Target, an antibiotic biosynthesis monooxygenase from Ktedonobacterales: MIIVVFKHRPRAGVNLQEYDQFIKDLYLLGKQIPGFLSVSEYSAENGDRVAIEHFATMQALEQWRAFPEHIRMIQLGWERFYGSYTAQVCTTVSSVSWSVDSPVVKEEKG

Starting nanobody: QVQLQESGGGLVQPGGSLRLSCAASGRTFTILVSSWFRQAPGKEREFVATANRSLSITFYADSVQGRFTVSRDNAKNTVYLQMNSLKPEDTAVYYCAILARLEDGDENYYWGQGTQVTVSS

Modelled complex:
């Protein structure tokens, strides 16, 4: 499992509704890439935004990195939307999941 | 600093060929992804082609599929766009972009300044 943690701080005064629509459209296309498993998006009260992307393999991440709409979105982010950003590429060591709606603990290998 | 410079643009007749080059200067780096975009007057920048380092992953815009080919010369750390069977609709400024890994392990995207391609009789 490959995990990408993309954190950014938007520029002051940018049109975040426009950005949010662009990124939503991009992720709909990205999910069609074999091995692009999921994406979760979060906003913090301090204005930071985080996307957590899951890939089955490094090959799937390579396809995402070469994906034309993704590259164009990075250009738009650099030109118009991002004040700063970081991206970390990680591998899963281990994971545990639990839900009140499904109380059986699920244990998965990384 | 890493700077990208496109070259190989110019005036060509319909049906002709050009080869664009994207050469990087400055710091030592490894190209992970290379891509080409173009922008015609009054239009938004549009995707043309992209490839990963091994060329095992490639994407081409439908309008150029079968006519344009990406390639690279690892010894020169240069990427190319071979453009065949050129049409007036291919007239645009062509931009190179790369995802590069620097010698310190940092990865970043870099964009060129563009080269003009004009296809007319």
């Amino acid at each position: 499992m490959i995990i990408v943690v993309f954190k950014h701080r938007p520029r002051a005064g940018v049109n975040l509704q426009e950005y949010d629509q662009f990124i939503k459209d991009l992720y709909l296309l990205g999910k069609q890439i074999p091995g692009f498993l999921s994406v979760s998006e979060y906003s913090a009260e301090n204005g930071d935004r985080v996307a957590i992307e899951h890939f089955a393999t490094m090959q799937a991440l390579e396809q995402w990195r070469a994906f034309p709409e993704h590259i164009r979105m990075i250009q738009l982010g650099w030109e118009r939307f991002y004040g700063s950003y970081t991206a970390q590429v990680c591998t899963t060591v281990s994971s545990v999941s639990w839900s009140v709606d499904s109380p059986v603990v699920k244990e998965e290998k990384g | 600093q890493v700077q990208l410079q496109e070259s190989g643009g110019g005036l060509v007749q319909p049906g002709g060929s050009l080869r664009l080059s994207c050469a990087a200067s400055g710091r030592t780096f490894t190209i992970l992804v290379s891509s080409w975009f173009r922008q015609a007057p009054g239009k938004e920048r549009e995707f043309v082609a992209t490839a990963n380092r091994s060329l095992s992953i490639t994407f081409y815009a439908d309008s150029v599929q079968g006519r344009f080919t990406v390639s690279r010369d690892n010894a020169k750390n240069t990427v190319y766009l071979q453009m065949n069977s050129l049409k007036p609709e291919d007239t645009a400024v062509y931009y190179c972009a790369i995802l590069a890994r620097l010698e310190d392990g940092d990865e970043n995207y870099y964009w060129g300044q563009g080269t003009q391609v004009t296809v007319s009789s």

The site was largely helical. The nanobody's CDR2 lay against target E62, Q63 and A66 to P68, its framework covered target I71, Q75 and W78, and CDR3 reached target R65, I74 and Y85. Each chain is numbered sequentially, without an antibody scheme. Nothing was measured: all structures and outcomes here are computed predictions.

Each variant was compared with its parent, the best design up to that point. Substitutions always refer to the nanobody.

## Variant 1: T50I

For T50I, we'd expect much weaker binding than the starting design's. T50 had rested on target P68, and the variant could not be placed reliably. Isoleucine is larger and lacks threonine's hydroxyl, and either difference may have mattered.

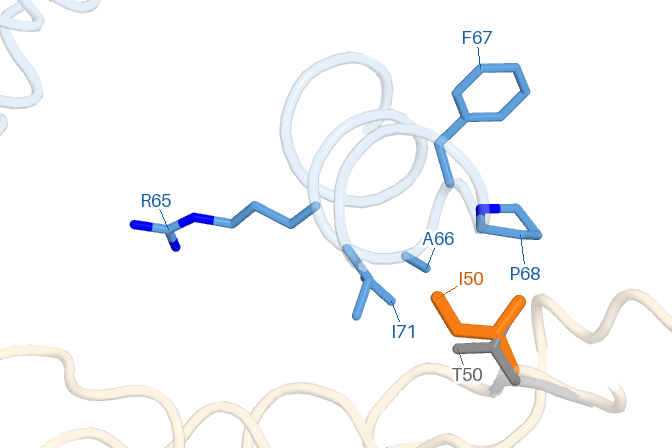
T50I overlaid on the parent's pose near target P68 and I71, with the old side chain gray, the new one orange and target residues blue. Dashes in these pictures mark polar contacts in a single prediction; the text counts only contacts that most of the models share.

## Variant 2: L32F+V33A

With L32F+V33A, the target was predicted to find a far looser partner. L32 had grazed target R65, while V33 lay against R65 and A66. No dependable complex emerged to show whether added bulk or lost packing was responsible.

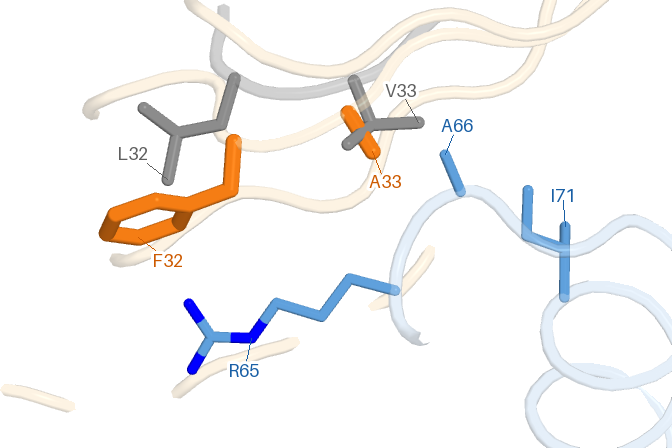
L32F+V33A near target R65, A66 and I71.

## Variant 3: D106W

The predicted binding verdict on D106W was an improvement, making it the parent. Neither residue touched the target consistently. Elsewhere, S35 and T50 gained packing on target I71, and R45 formed a salt bridge with target E79, suggesting an indirect effect on how the nanobody sat.

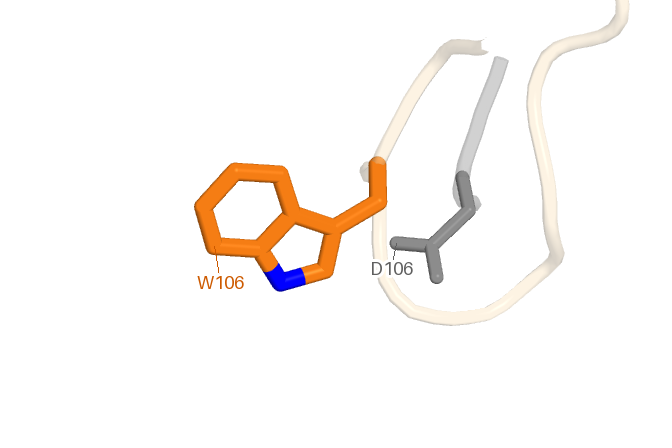
D106W, with no target residue close enough to draw.

## Variant 4: T50D+N52S

For T50D+N52S, expected binding was weaker than the parent's. T50 had contacted target I71, and N52 had hydrogen-bonded to target E62. The variant's placement was uncertain, but a charge beside I71 and a shorter reach toward E62 were both plausible costs.

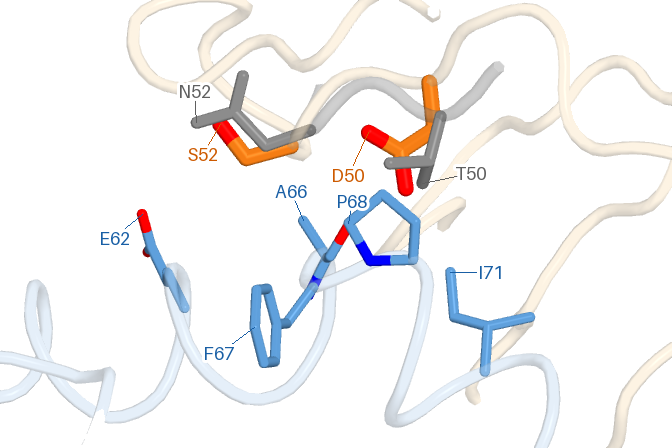
T50D+N52S near target E62, A66 and I71.

## Variant 5: T50I+N52L+Y109E

T50I+N52L+Y109E made a much looser partner in the model, with no reliable pose. Leucine could not keep N52's hydrogen bond to target E62, and glutamate put a charge where Y109 had met hydrophobic target I74. T50I had already fared badly alone.

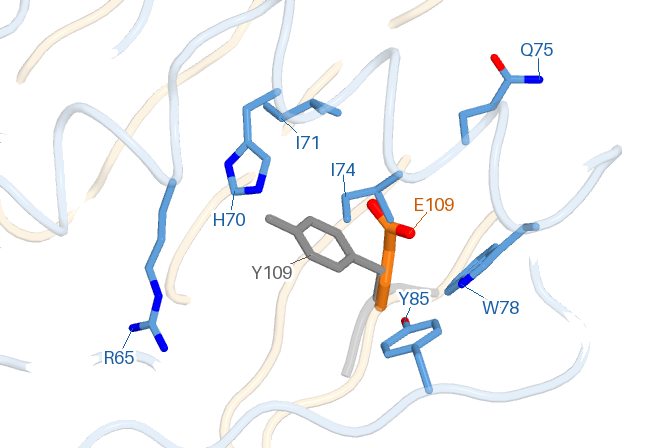
Y109E overlaid on the parent's pose near target I74, W78 and Y85.

## Variant 6: Y109N

Predicted binding worsened sharply with Y109N, and the complex became uncertain. This isolated position 109: a small polar amide probably could not replace the broad ring against target I74.

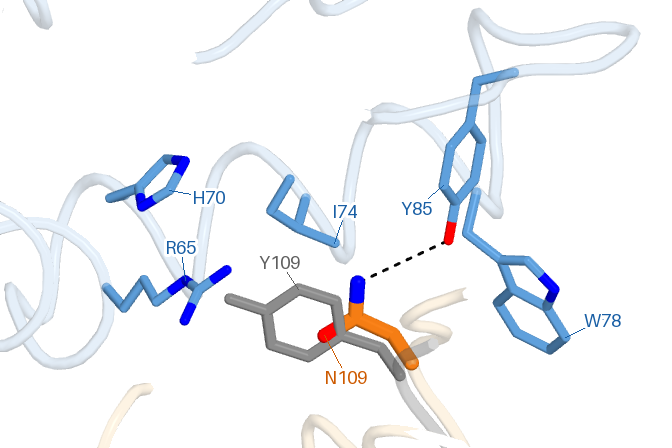
Y109N near target I74, W78 and Y85.

## Variant 7: I57Y+E107L

For I57Y+E107L, we'd expect far weaker binding. I57 had leaned on target E62 and Q63, and E107 had formed a salt bridge with target R65, which leucine cannot do. Without a trustworthy structure, the two effects could not be separated.

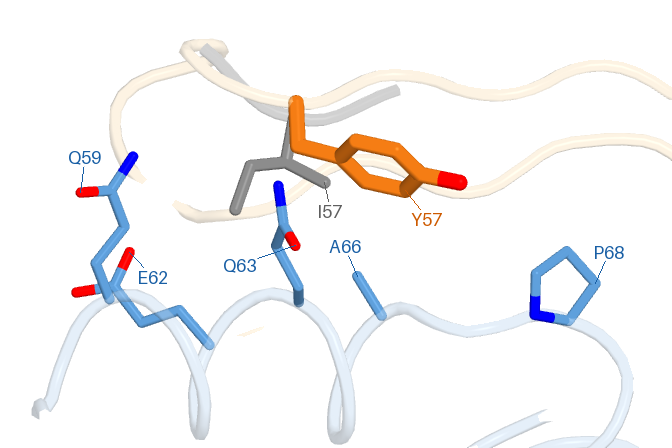
I57Y overlaid on the parent's pose near target E62, Q63 and A66.

## Variant 8: S35I+E107D

With S35I+E107D, the target was predicted to find a tighter partner, and both substitutions were carried forward. D107 kept the salt bridge to target R65, although F37 lost contact with target R72. I35 offered target I71 more hydrophobic surface than serine had, a plausible but untested source of the gain.

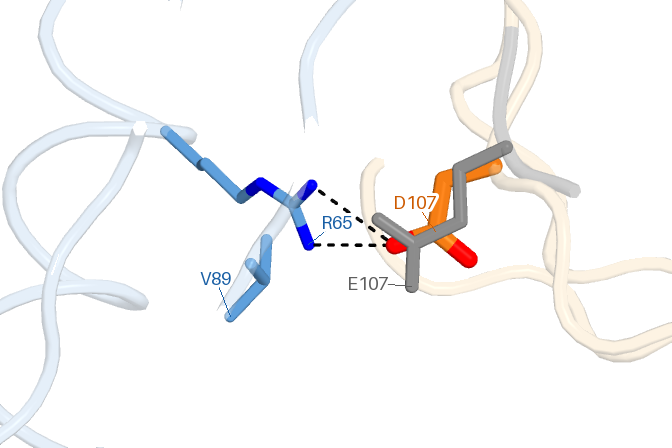
E107D beside target R65 and V89.

## Variant 9: T50S+F59E+L99K

The computed verdict on T50S+F59E+L99K was much worse binding, with no settled pose. Serine trimmed the side chain facing target I71, glutamate replaced a ring lying across target A66 to P68, and lysine brought positive charge toward target R65. Any of these could have hurt.

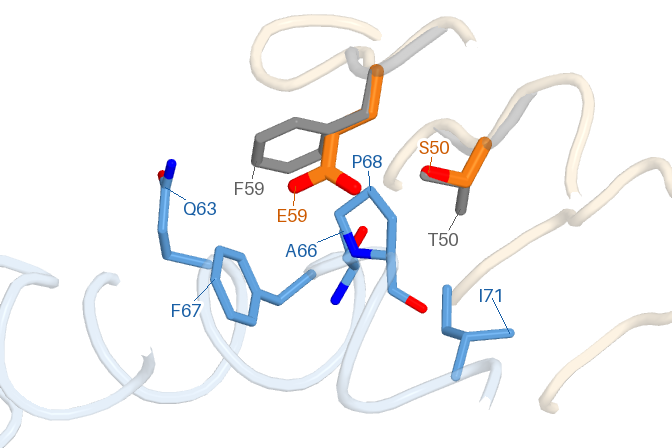
F59E+T50S overlaid on the parent's pose near target A66, F67, P68 and I71.

## Variant 10: V33N+D104Y

For V33N+D104Y, expected binding was stronger, and it became the parent. N33 traded valine's packing on target R65 for a hydrogen bond to that residue's backbone. Y104 made a backbone hydrogen bond to target Q88, where aspartate had no steady contact.

Nearby, G105 paired backbone to backbone with target V89, and W106 settled on target T86, so CDR3 now ran along a target strand. F47 also gained target I71, while F59 lost target F67.

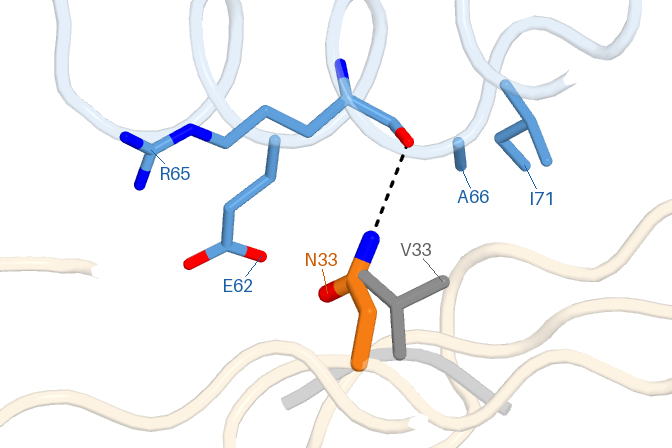
V33N near target E62, R65 and A66.

## Variant 11: R101G+D107E+N108M

R101G+D107E+N108M gave the target a tighter predicted partner and became the parent. Glycine removed a positive charge near target R65, probably easing repulsion. E107 kept the R65 salt bridge and a backbone bond with target A87, and also reached target V89. M108 lay against target Y85 in place of asparagine's hydrogen bond.

Y109 gained a backbone bond to target Y85 and R45 met target Q75, while N33 and N52 lost their hydrogen bonds.

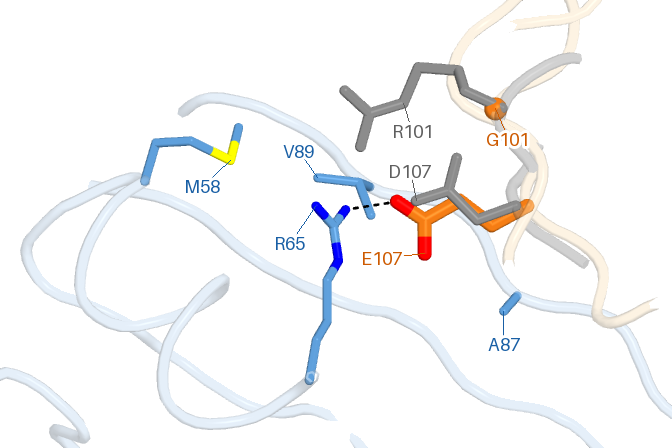
D107E+R101G near target R65, A87 and V89.

## Variant 12: I57G+F59V

Modelled binding worsened greatly with I57G+F59V. Glycine gave up the contacts with target E62 and Q63, and valine only brushed target A66 and P68. A new bond from N52 to the backbone of target E62 apparently could not offset the lost packing.

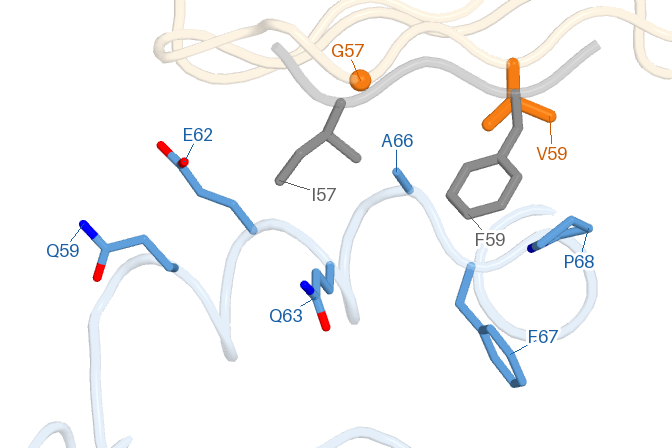
I57G+F59V near target E62, Q63, A66 and P68.

## Variant 13: F59Y

For F59Y, we'd expect binding on par with the parent's, so it was not kept. The ring still covered target A66 and P68, and its hydroxyl bonded to target Q63. An exposed hydrogen bond often adds little, since it replaces bonds to water.

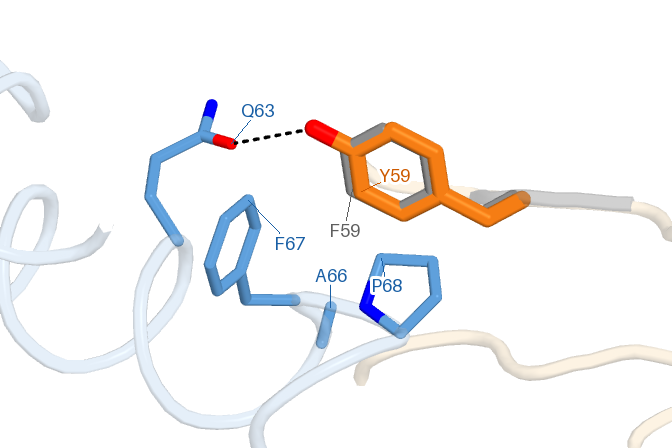
F59Y beside target Q63, A66 and P68.

## Variant 14: W106Y+E107W

With W106Y+E107W, the target was predicted to find an essentially unchanged partner, and the parent stayed. Y106 kept target T86 and Q88 but lost A87. W107 retained the backbone bond and gave up the R65 salt bridge, spreading instead over target V4, F6 and A87 to V89. That packing may have compensated, along with N52's restored bond to target E62.

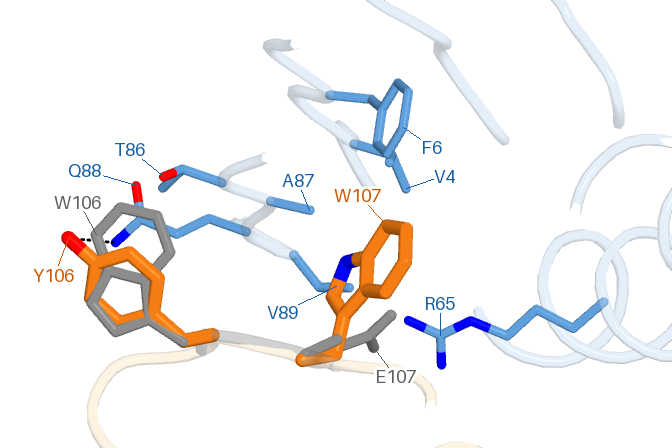
W106Y+E107W near target V4, F6, R65 and T86 to V89.

## Variant 15: T50M+Y109V

The predicted verdict on T50M+Y109V was much worse binding. M50 still met target A66 and I71. V109 kept the backbone bond to target Y85 but lost target I74, as did W111, and F47 lost target P68. This again suggested a role for Y109's ring, though methionine may have shared the blame.

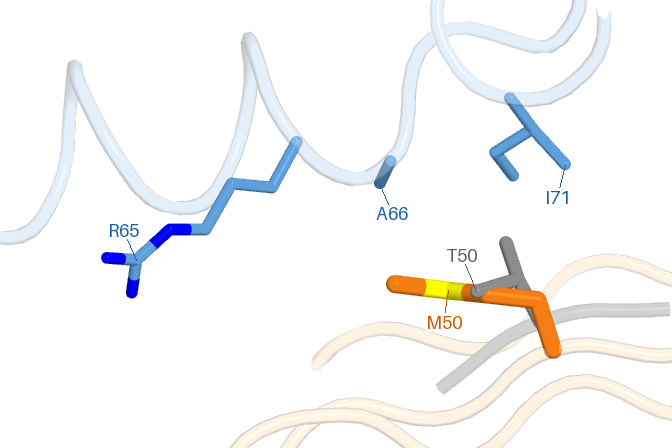
T50M near target R65, A66 and I71.

## Variant 16: E107D

For E107D alone, expected binding was weaker. Aspartate preserved the bonds to target R65 and A87 but, being one carbon shorter, missed target V89. Its earlier success had come alongside S35I, before CDR3 paired with V89.

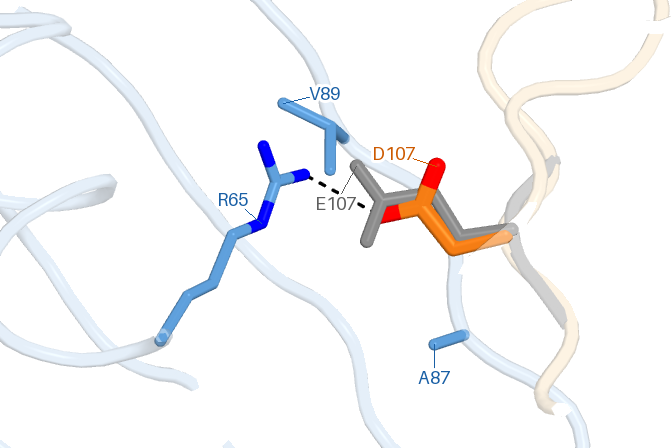
E107D beside target R65, A87 and V89.

## Variant 17: N52H+Y109R

N52H+Y109R made a far looser partner in the model and could not be positioned reliably. N52 had only skimmed target E62, so placing charged arginine where Y109 had covered target I74 seemed the likelier cause.

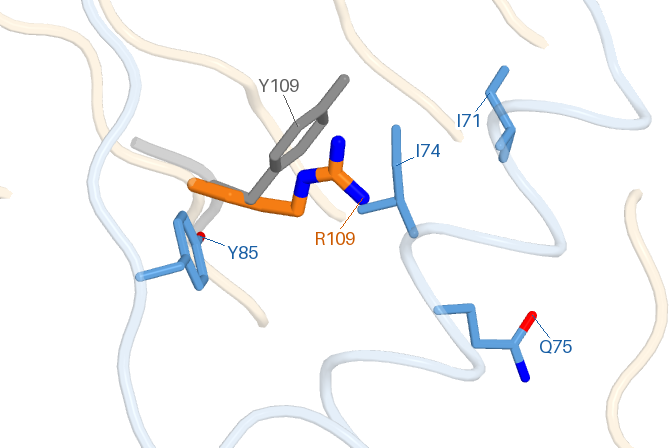
Y109R overlaid on the parent's pose near target I74, Q75 and Y85.

## Variant 18: L32S+T50D

Computed binding worsened sharply with L32S+T50D, leaving no credible complex. Serine removed the leucine resting on target R65, and aspartate faced nonpolar target A66 and I71, where shedding its water would probably be costly.

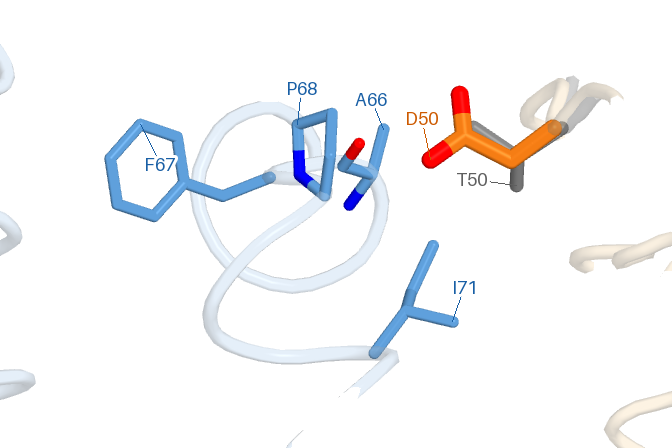
T50D overlaid on the parent's pose near target A66, P68 and I71.

## Variant 19: I57Y+G105Y+Y109M

For I57Y+G105Y+Y109M, we'd expect much weaker binding, and the pose was unresolved. The substitutions added bulk beside target E62 and Q63, replaced the flexible glycine paired with target V89, and removed the ring on target I74. Their separate effects remained unknown.

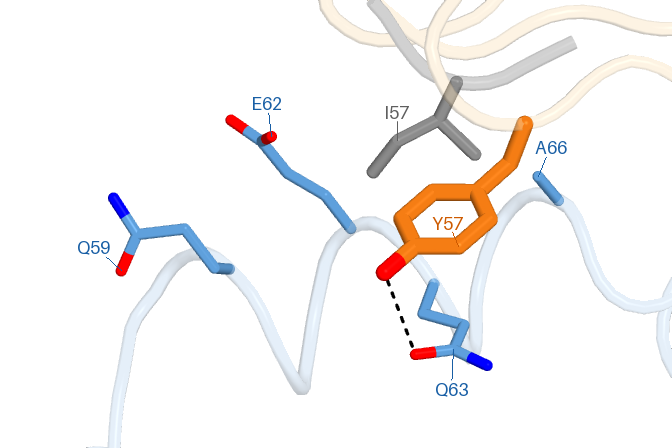
I57Y near target E62, Q63 and A66.

## The final design

The best design was variant 11, carrying V33N+S35I+R101G+D104Y+D106W+N108M, with position 107 back at glutamate. Its interface was modelled confidently, and its predicted binding was far better than the starting nanobody's.

Final sequence: QVQLQESGGGLVQPGGSLRLSCAASGRTFTILNSIWFRQAPGKEREFVATANRSLSITFYADSVQGRFTVSRDNAKNTVYLQMNSLKPEDTAVYYCAILAGLEYGWEMYYWGQGTQVTVSS

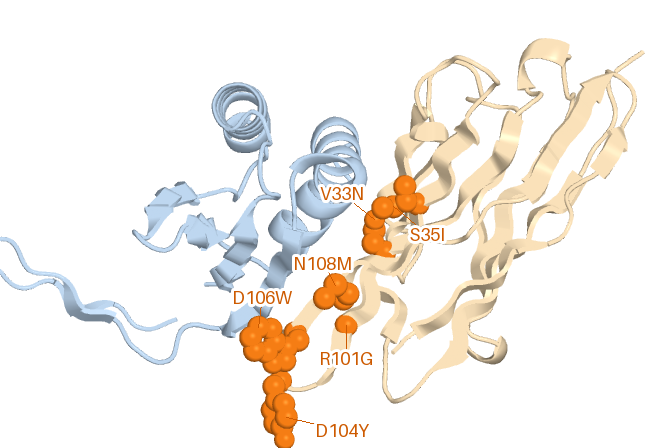
The final complex, with the target pale blue, the nanobody pale orange and side chains differing from the start as orange spheres.

## What this target wants

The predictions favored nonpolar cover for the target's helical face: nanobody I35, F37 and F47 around target I71, an aromatic residue at 59 over target A66 and P68, and Y109 and W111 on target I74. At the edge, nanobody R45 paired with target E79.

They also favored a CDR3 whose backbone bonded along target Y85 to V89, with an aromatic residue at 106 and methionine at 108 lying on that strand. Position 107 suited a side chain long enough to reach target V89, either glutamate, which also paired with target R65, or tryptophan, tested only with W106Y.

Every variant that replaced T50, I57 or Y109 fared worse, although only T50I and Y109N were tested singly. The predictions therefore favored keeping those residues, and avoiding both charges against the nonpolar patch and positive side chains near target R65.